# Tuning an antibody against a Bacillus subtilis phage protein

The target is a phage protein from Bacillus subtilis, or possibly one domain of it. Its site spans helical surfaces and the loops beside them, mixing hydrophobic side chains with many acidic ones.

Target sequence: MKIIKELERGINRLKAKDPFDEAASNLIICIAAYCSEAKINLTTEDGKLNTDLLTRLIEDMPKVIHDLDDSSDAKQYFNHHFGQLALPLLESIKTMAMSVVRHFD

The binder is an antibody Fv, with heavy and light chains each numbered sequentially rather than by an antibody scheme.

Starting design: VH: QVQLVQSGGEVKKPGASVKVSCKASGYPIQYQPMSWVRQAPGQGLEWMGWIHAEVRETKYAQKVQGRVSMTIDTHTSTANMELRSLRSDDTAVYYCAKANPGGSEGSPVSSLSVWGQGTTVTVSS VL: DVVMTQSPLSLPVTLGQPASISCRSSQSLLDSDGNTYLSWFQQRPGQSPRRLIYKVSNRDSGVPDRFSGSGSGTDFTLKISRVEAEDVGVYYCMQSVQDPLTFGGGTKVEIK

Predicted structure:
Amino acid sequence: MKIIKELERGINRLKAKDPFDEAASNLIICIAAYCSEAKINLTTEDGKLNTDLLTRLIEDMPKVIHDLDDSSDAKQYFNHHFGQLALPLLESIKTMAMSVVRHFD
Amino acid sequence: QVQLVQSGGEVKKPGASVKVSCKASGYPIQYQPMSWVRQAPGQGLEWMGWIHAEVRETKYAQKVQGRVSMTIDTHTSTANMELRSLRSDDTAVYYCAKANPGGSEGSPVSSLSVWGQGTTVTVSS
Amino acid sequence: DVVMTQSPLSLPVTLGQPASISCRSSQSLLDSDGNTYLSWFQQRPGQSPRRLIYKVSNRDSGVPDRFSGSGSGTDFTLKISRVEAEDVGVYYCMQSVQDPLTFGGGTKVEIK
């Protein structure tokens, strides 16, 4: 969970400069939790945030989350924040999260 | 729902190659390792290796190292395993099995939650 | 390589009675992340394996609660509290604490 804390701190600094919806931040944190569990590196070879990967995961996360074991931290986090949402609202949150990710380009 | 559907059974002669395909549905195939496991007639389960498309890594069991190639085509959601230079002791049912995220320090495969139906490969002279 | 040893190799059981299957590993399956990477699979006659339990004691979705897993370190047990006819098959433990992944030799459960 250490990488989740680092991304959360980075997102919070970005929110102070470019405010965005808390829900979009929670989705990005969920993706970081997934990557930590899956041993997927979120940085490129030159040490920058892999925004292409983040964008793909934002699009795919509902399907990825559905298939995780119930003990998964990422699954529990996703269900807590997004498990009751209608699909159009979730799609709007994904779009906002992609906008946040673009600030790291 | 997650499903893994494998290609049909094959009969091969020693020295030939076989390619077993495994089509995944219900999840994005690239983010989790796909494992291959085989079972000789009347025998137990033997892990052959895994491939992780997103990380671009593979690991093969020593017994098949040098004779096996595993690939993933993310566009068709299909994993392929090719075994070359077939021998009679390669006769087995070959399974693809979906790995789960949350692996250990020693393996990205935490478990094998969904299995294909199996592909029988018979190697006879 | 981590060696997985199951006992017994064959387990005839009377319907409605409990069954217990042992699995031992040649080294600890506890990872530095605090998880113990031991899974149990069921293979009914003529079928592919099905996961029953992961990380020692977590039942997979749709697995009846008569199946339970326990153990730690190198000693693990799968229990079936009341064997039913559909429980006939071969049961395998598997470690995933390190590559190569290794399975136990299997325990054949049959109705006597």

All structures and binding effects here are computed, not measured, and may be mistaken. Each step makes substitutions in the current lead, the best design so far, and is compared with it.

## The heavy CDR-H3 loop and its surroundings

Which direction does affinity move with heavy N100I + heavy S104T? Downward, by prediction, so the starting design remains the current lead. In CDR-H3, heavy N100 only grazes target D69, whereas isoleucine rests against it. Heavy position 104 stays at the fringe of target K39. Between them, heavy G102 loses its backbone hydrogen bond to target E37. Both new side chains branch close to the backbone and may reshape the loop, and a hydrocarbon offers little to an aspartate.

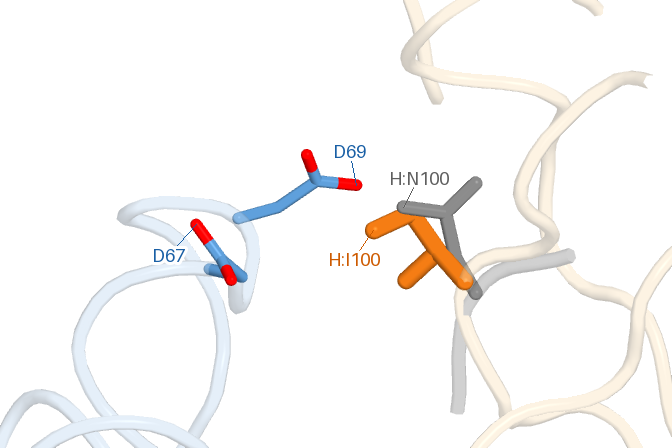
Heavy N100I beside target D67 and D69, with the old side chain gray, the new one orange and target residues blue. These views use one predicted model apiece and draw its polar contacts as dashes; a bond that most other predictions lack is treated as absent in the text.

What is the call on heavy G102P + light Y54L: keep, cut or indifferent? Cut, as modelled binding worsens. Proline has no backbone NH to donate, and heavy position 102 goes from hydrogen bonding with target E37 to simply leaning on it. In the light framework, leucine still meets target D69 but lacks tyrosine's ring and hydroxyl. Light D60 no longer sits close to the like charge of target D69, yet any relief is evidently too little.

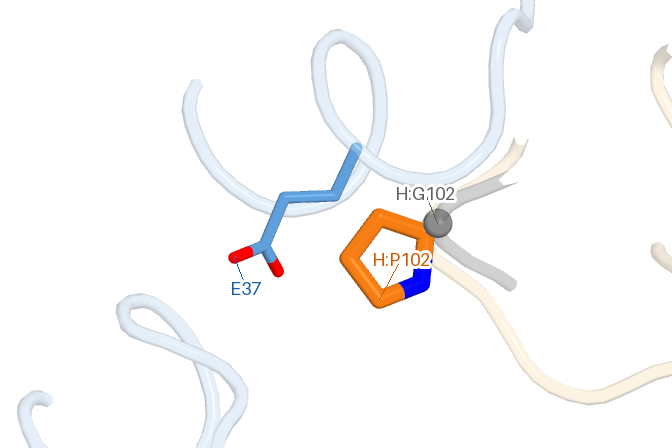
Heavy G102P next to target E37.

What is heavy H52F + light D33N likely to do to binding? Likely enhance it, and the pair enters the current lead. In CDR-H2, phenylalanine lies against target I40 as histidine did, and its nonpolar ring plausibly suits isoleucine better. Heavy E54 now reaches target I40 too, and heavy S104 gains a backbone hydrogen bond to target K39, though heavy P101 leaves target Y34. Light position 33, in CDR-L1, has no lasting target contact before or after, but shedding a negative charge could help near an acidic site. The credit cannot be divided.

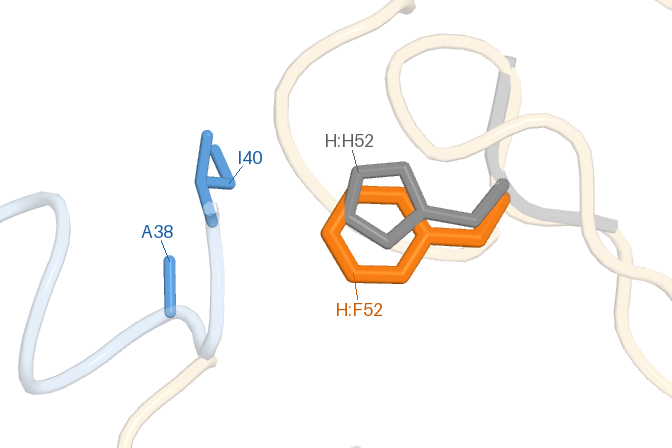
Heavy H52F with target A38 and I40.

How is binding affected by heavy G103D + light Y54V? Very negatively in the prediction, so neither is kept. Heavy G103 only brushes target E37 and K39, while aspartate settles against E37 and bonds to it backbone to backbone, putting acid beside acid. Light V54 still touches target D69. Although some contacts appear elsewhere, heavy Y31 loses its packing on target Y34 and I40, and heavy K98 loses its salt bridge to target D67. Those losses seem to outweigh the gains.

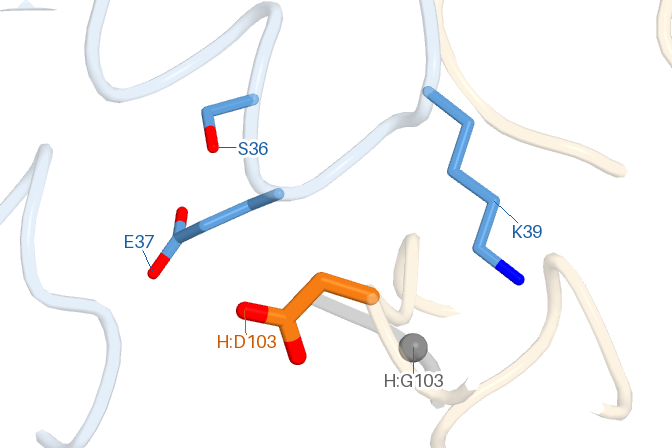
Heavy G103D near target S36, E37 and K39, with the old binder laid onto the new pose.

## Along the target's helices and loop edges

Can I order heavy Y27H + heavy S104E without worrying about losing binding? No, predicted binding drops sharply, and the current lead stands. Heavy Y27, in CDR-H1, lies against target D67, and heavy S104 makes its backbone hydrogen bond to target K39. The variant has no reliable placement on the target, so its contacts are unknown. A smaller ring might cover D67 less well, and glutamate adds negative charge near an acidic surface.

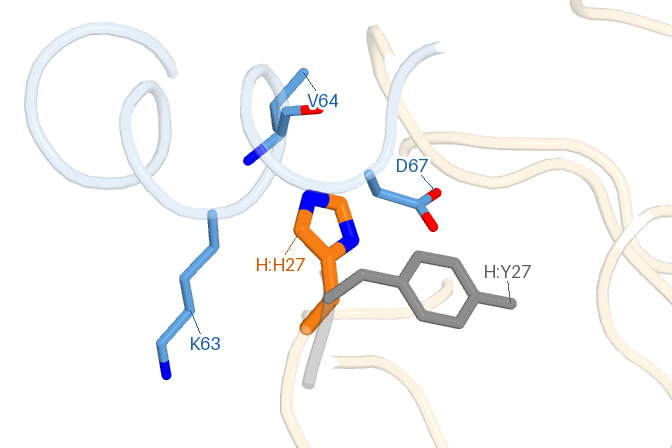
Heavy Y27H by target K63, V64 and D67, with the variant laid onto the earlier design's pose.

Which way does affinity go with heavy P28Q + heavy Y31M? Steeply downward, as computed, and both are dropped. These CDR-H1 residues face a target helix, where heavy P28 covers D60, K63 and V64. Heavy Y31 rests on target Y34, L57, D60 and V64, with a hydrogen bond to D60 and a backbone one to Y34. No trustworthy complex emerges for the variant. Methionine lacks both the flat ring and the hydroxyl, while glutamine puts a polar group on proline's nonpolar footprint. Either could be costly.

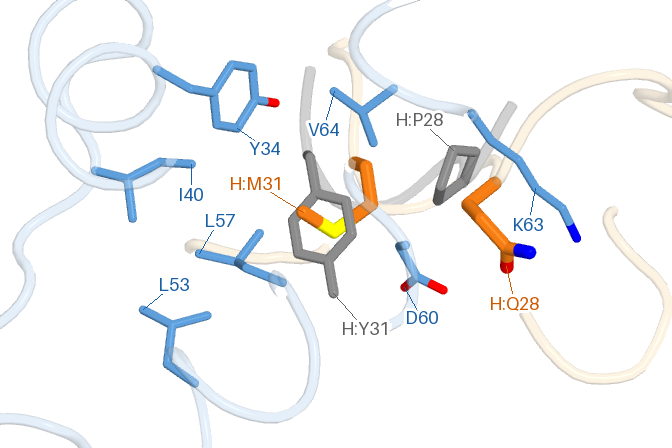
Heavy Y31M and heavy P28Q among target Y34, I40, L53, L57, D60, K63 and V64.

Should I keep or cut heavy V55P + light Y54D? Cut, because expected binding is far weaker. Heavy V55, in CDR-H2, touches target I40, and light Y54 touches target D69, but the variant cannot be positioned with confidence. Proline may force an awkward turn on CDR-H2, and aspartate would likely repel D69.

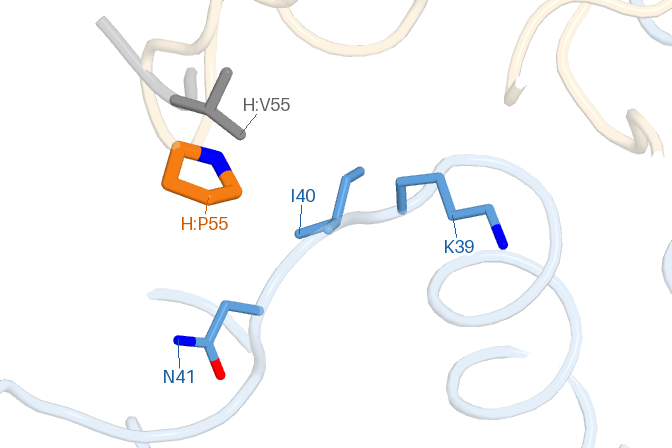
Heavy V55P near target K39, I40 and N41.

What is heavy P28T + heavy K98H likely to do? Likely diminish binding greatly, so the current lead is unchanged. The variant's binding geometry is uncertain. Threonine replaces the proline lying on target D60, K63 and V64, and histidine replaces the CDR-H3 lysine that forms a salt bridge with target D67. Shorter and mostly uncharged at neutral pH, histidine is probably a poor stand-in for that lysine.

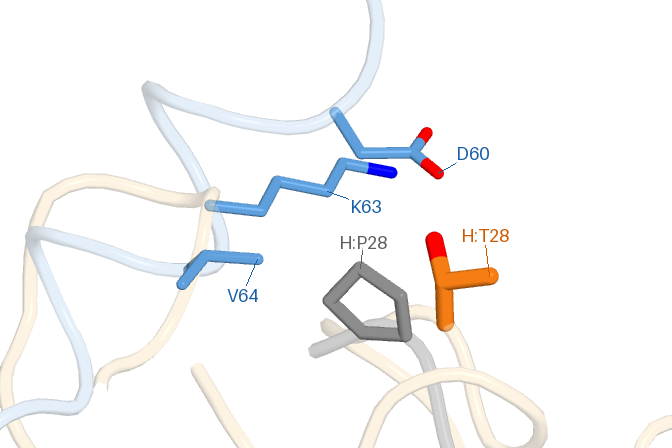
Heavy P28T against target D60, K63 and V64, with the variant laid onto the earlier design's pose.

How does binding respond to heavy Q32R + heavy V55R? Positively, in the model, and this becomes the current lead. Heavy Q32, in CDR-H1, only skims target Y34 and D67. Arginine forms a salt bridge with D67, hydrogen bonds to the backbone of target V64 and lies along target L68. Its length and charge appear well matched to the end of this helix, where backbone carbonyls tend to be exposed. Heavy R55 keeps valine's contact with target I40 and extends to K39.

Elsewhere, heavy F52 gains target A38 and light Y54 bonds to the backbone of target D70, while heavy V2 leaves target D67 and heavy P28 slips off target D60 and V64. The new contacts point toward heavy R32, though both arginines may contribute.

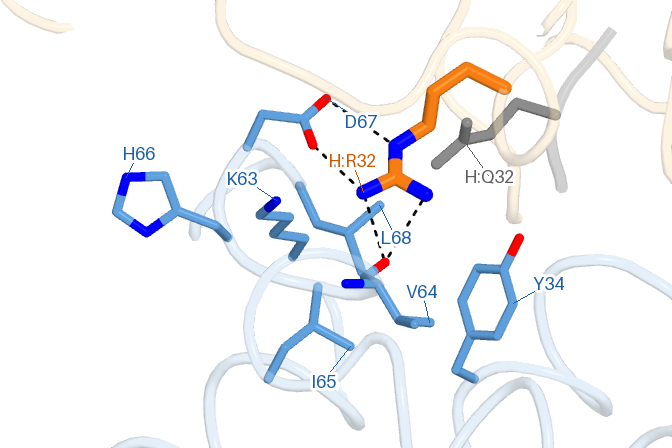
Heavy Q32R with target Y34 and the stretch from K63 to L68.

## The aromatic contacts and the target's acidic loop

Is heavy Y31N + heavy S113T safe to order? No, binding is predicted to fall a long way, and the pair is set aside. Heavy S113, in CDR-H3, hardly reaches target D69, whereas heavy Y31 covers target L57, D60 and V64 and hydrogen bonds with D60 and Y34. The variant finds no dependable fit. Asparagine can hydrogen bond but is too small to cover that surface, making it the likelier cause.

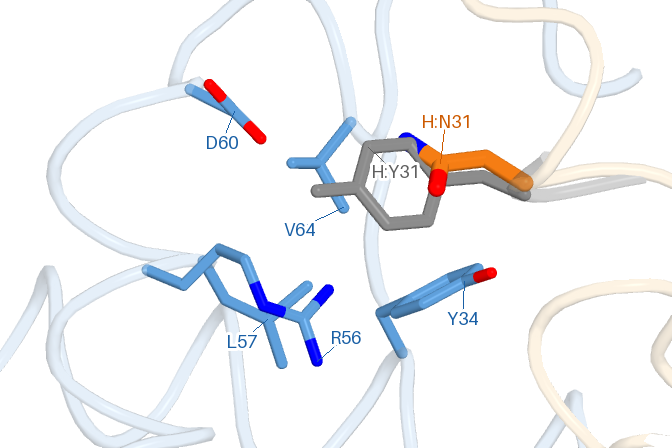
Heavy Y31N among target Y34, R56, L57, D60 and V64, with the variant laid onto the earlier design's pose.

Where does affinity move with heavy R32Q + heavy G103K? Far downward in the calculation, leaving the current lead in place. The model cannot settle on a complex. Returning to glutamine removes the charge that pairs with target D67. Heavy G103, which by now makes a backbone hydrogen bond to target K39, becomes a lysine that may crowd or repel it. Earlier designs do find a pose with heavy Q32, so the reversal alone may not explain the result.

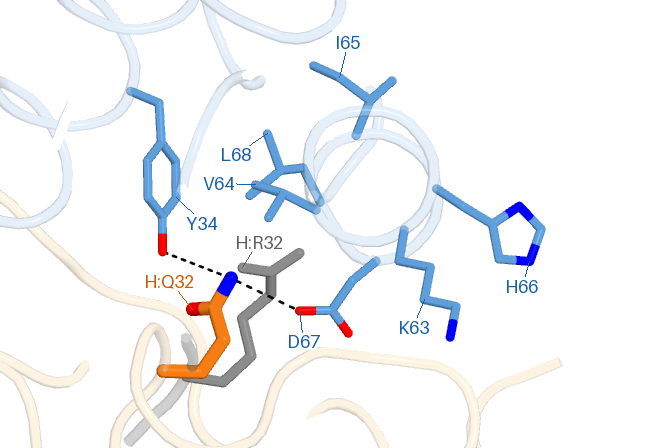
Heavy R32Q beside target Y34, V64, D67 and L68.

What is the verdict on heavy F52D + light Y54N? Cut, since computed binding is much worse. Heavy F52 rests on target A38, and light Y54 lies against target D69 while bonding to the backbone of D70. With both rings gone, no convincing pose remains. Aspartate would bring charge to a nonpolar spot, and asparagine is probably too short to do tyrosine's job.

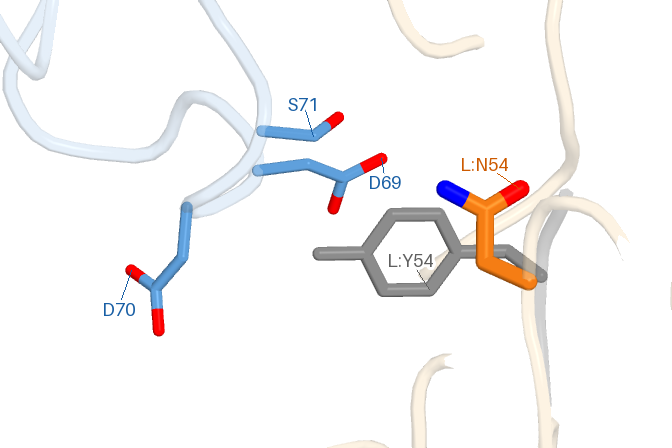
Light Y54N near target D69, D70 and S71, with the variant laid onto the earlier design's pose.

What should I expect from heavy R32N + heavy G102S? Likely a large loss of binding, so neither carries forward. Asparagine only grazes target D67, giving up arginine's salt bridge and its hold on target V64 and L68. Serine loses glycine's backbone hydrogen bond and scarcely meets target E37. Heavy P28 regains target D60 and V64, and heavy F52 shifts from target A38 to I40, apparently without making up the difference.

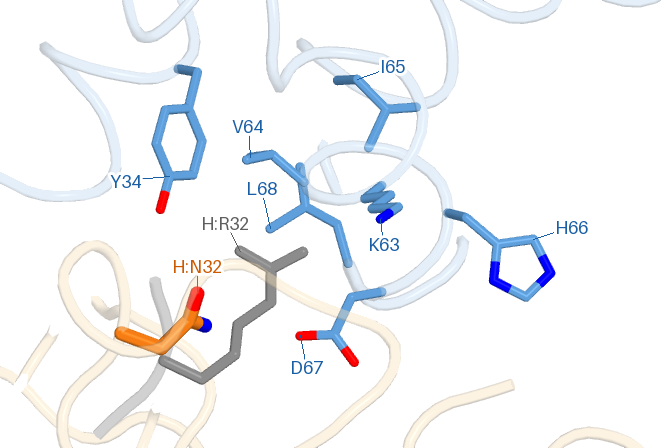
Heavy R32N with target Y34, V64, D67 and L68.

## Where CDR-H1 and CDR-H3 meet the site

How is binding affected by heavy P28L + heavy G102E? Positively, by prediction, and both join the current lead. Proline now touches only target K63, while the longer leucine spans K63 and D60. Glutamate trades glycine's backbone hydrogen bond for packing against target E37, and sits near the like charge of target D69. That looks unfavorable, so its own contacts do not explain the gain.

Around them, heavy Y31 recovers its packing on target Y34, heavy R55 bonds to the backbone of target A38, and heavy K98 bonds to that of target D67. Better overall seating may be the reason. Evidently a design can advance without the backbone bond at heavy position 102.

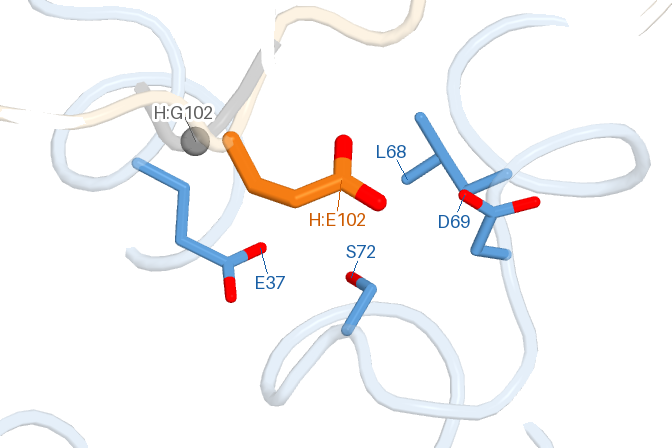
Heavy G102E near target E37, L68, D69 and S72.

Can I order heavy R32M + heavy E102H with no fear for binding? No, modelled binding drops heavily, and the current lead holds. Methionine still lies on target V64, D67 and L68, but makes neither the salt bridge nor the hydrogen bond. Histidine touches target E37 and S72 and removes the like-charge pairing with D69, while heavy Y31 loses a hydrogen bond to target R56. The result suggests that filling arginine's space is not enough without its polar tip.

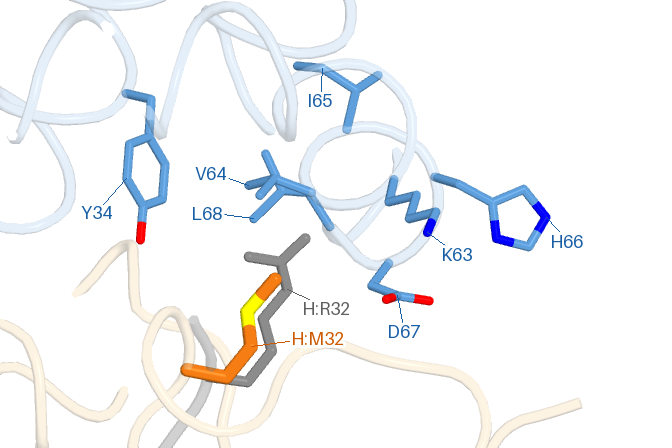
Heavy R32M alongside target Y34, V64, D67 and L68.

Which direction does affinity take with heavy L28F + heavy R32S? Sharply downward, as predicted, so both are discarded. No credible arrangement is found. Phenylalanine may be too bulky where leucine meets target D60 and K63, and serine has neither the reach nor the charge to bridge to target D67. Every replacement of heavy R32 accompanies a large predicted loss, whatever its partner.

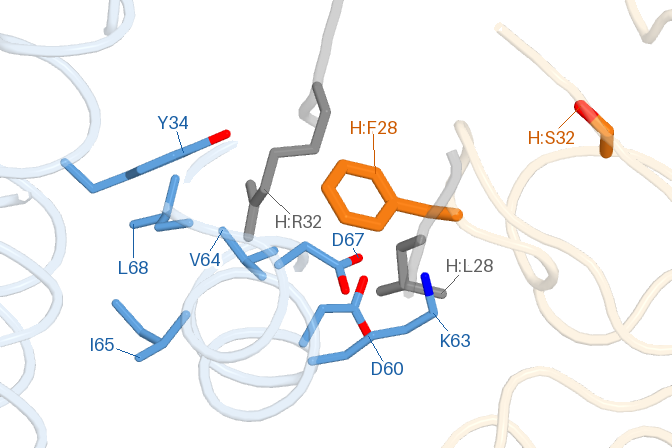
Heavy L28F and heavy R32S with target Y34, D60, K63, V64, D67 and L68.

Keep, cut or indifferent on heavy F52D + light Y54R? Cut, with predicted binding far poorer and no well-defined pose. Arginine might seem suited to target D69 and D70, where light Y54 sits, but it does not rescue a design with aspartate in place of the ring on target A38. Heavy F52D fares badly with both partners, which casts suspicion on it and leaves the arginine's own effect unclear.

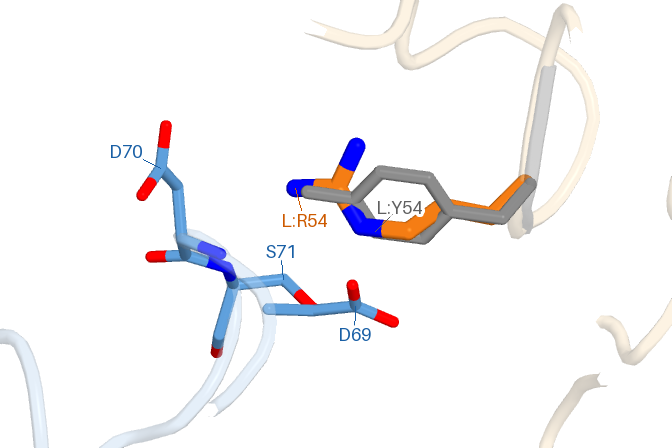
Light Y54R by target D69, D70 and S71, with the variant laid onto the earlier design's pose.

## What this target wants from a binder

The best design overall carries heavy P28L + Q32R + H52F + V55R + G102E and light D33N. It is predicted to bind far better than the start, with a confidently modelled interface.

Final design: VH: QVQLVQSGGEVKKPGASVKVSCKASGYLIQYRPMSWVRQAPGQGLEWMGWIFAERRETKYAQKVQGRVSMTIDTHTSTANMELRSLRSDDTAVYYCAKANPEGSEGSPVSSLSVWGQGTTVTVSS VL: DVVMTQSPLSLPVTLGQPASISCRSSQSLLDSNGNTYLSWFQQRPGQSPRRLIYKVSNRDSGVPDRFSGSGSGTDFTLKISRVEAEDVGVYYCMQSVQDPLTFGGGTKVEIK

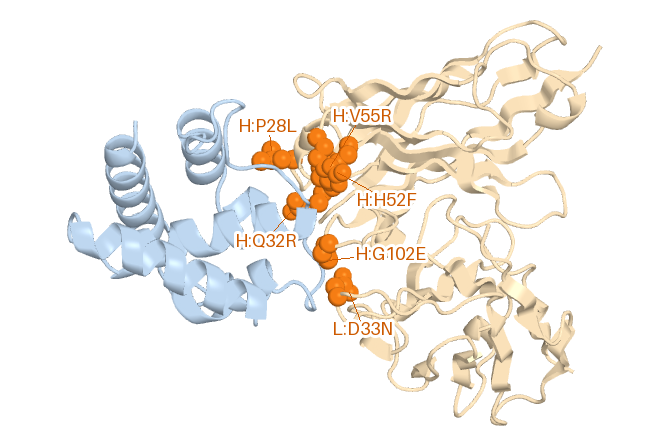
The whole final complex, with the target pale blue, the binder pale orange and side chains that differ from the start as orange spheres.

The predictions favor long, positive side chains around target D67: arginine at heavy 32, which also reaches the backbone of target V64, and lysine at heavy 98. Along the helices they favor tyrosine at heavy 31, combining nonpolar coverage with hydrogen bonds, supported by heavy L28 and Y27. Near target A38, K39 and I40 they favor a nonpolar ring at heavy 52, arginine at heavy 55, and small residues at heavy 103 and 104. Light Y54 is worth retaining against target D69 and D70, and glutamate at heavy 102 is at least tolerated.

They disfavor neutral replacements for heavy R32 or K98, stripping the rings from heavy 31, heavy 52 or light 54, and putting charge at heavy 52, 103 or 104. Because every step pairs its substitutions, these preferences are inferences, best supported where the same pattern recurs with different partners.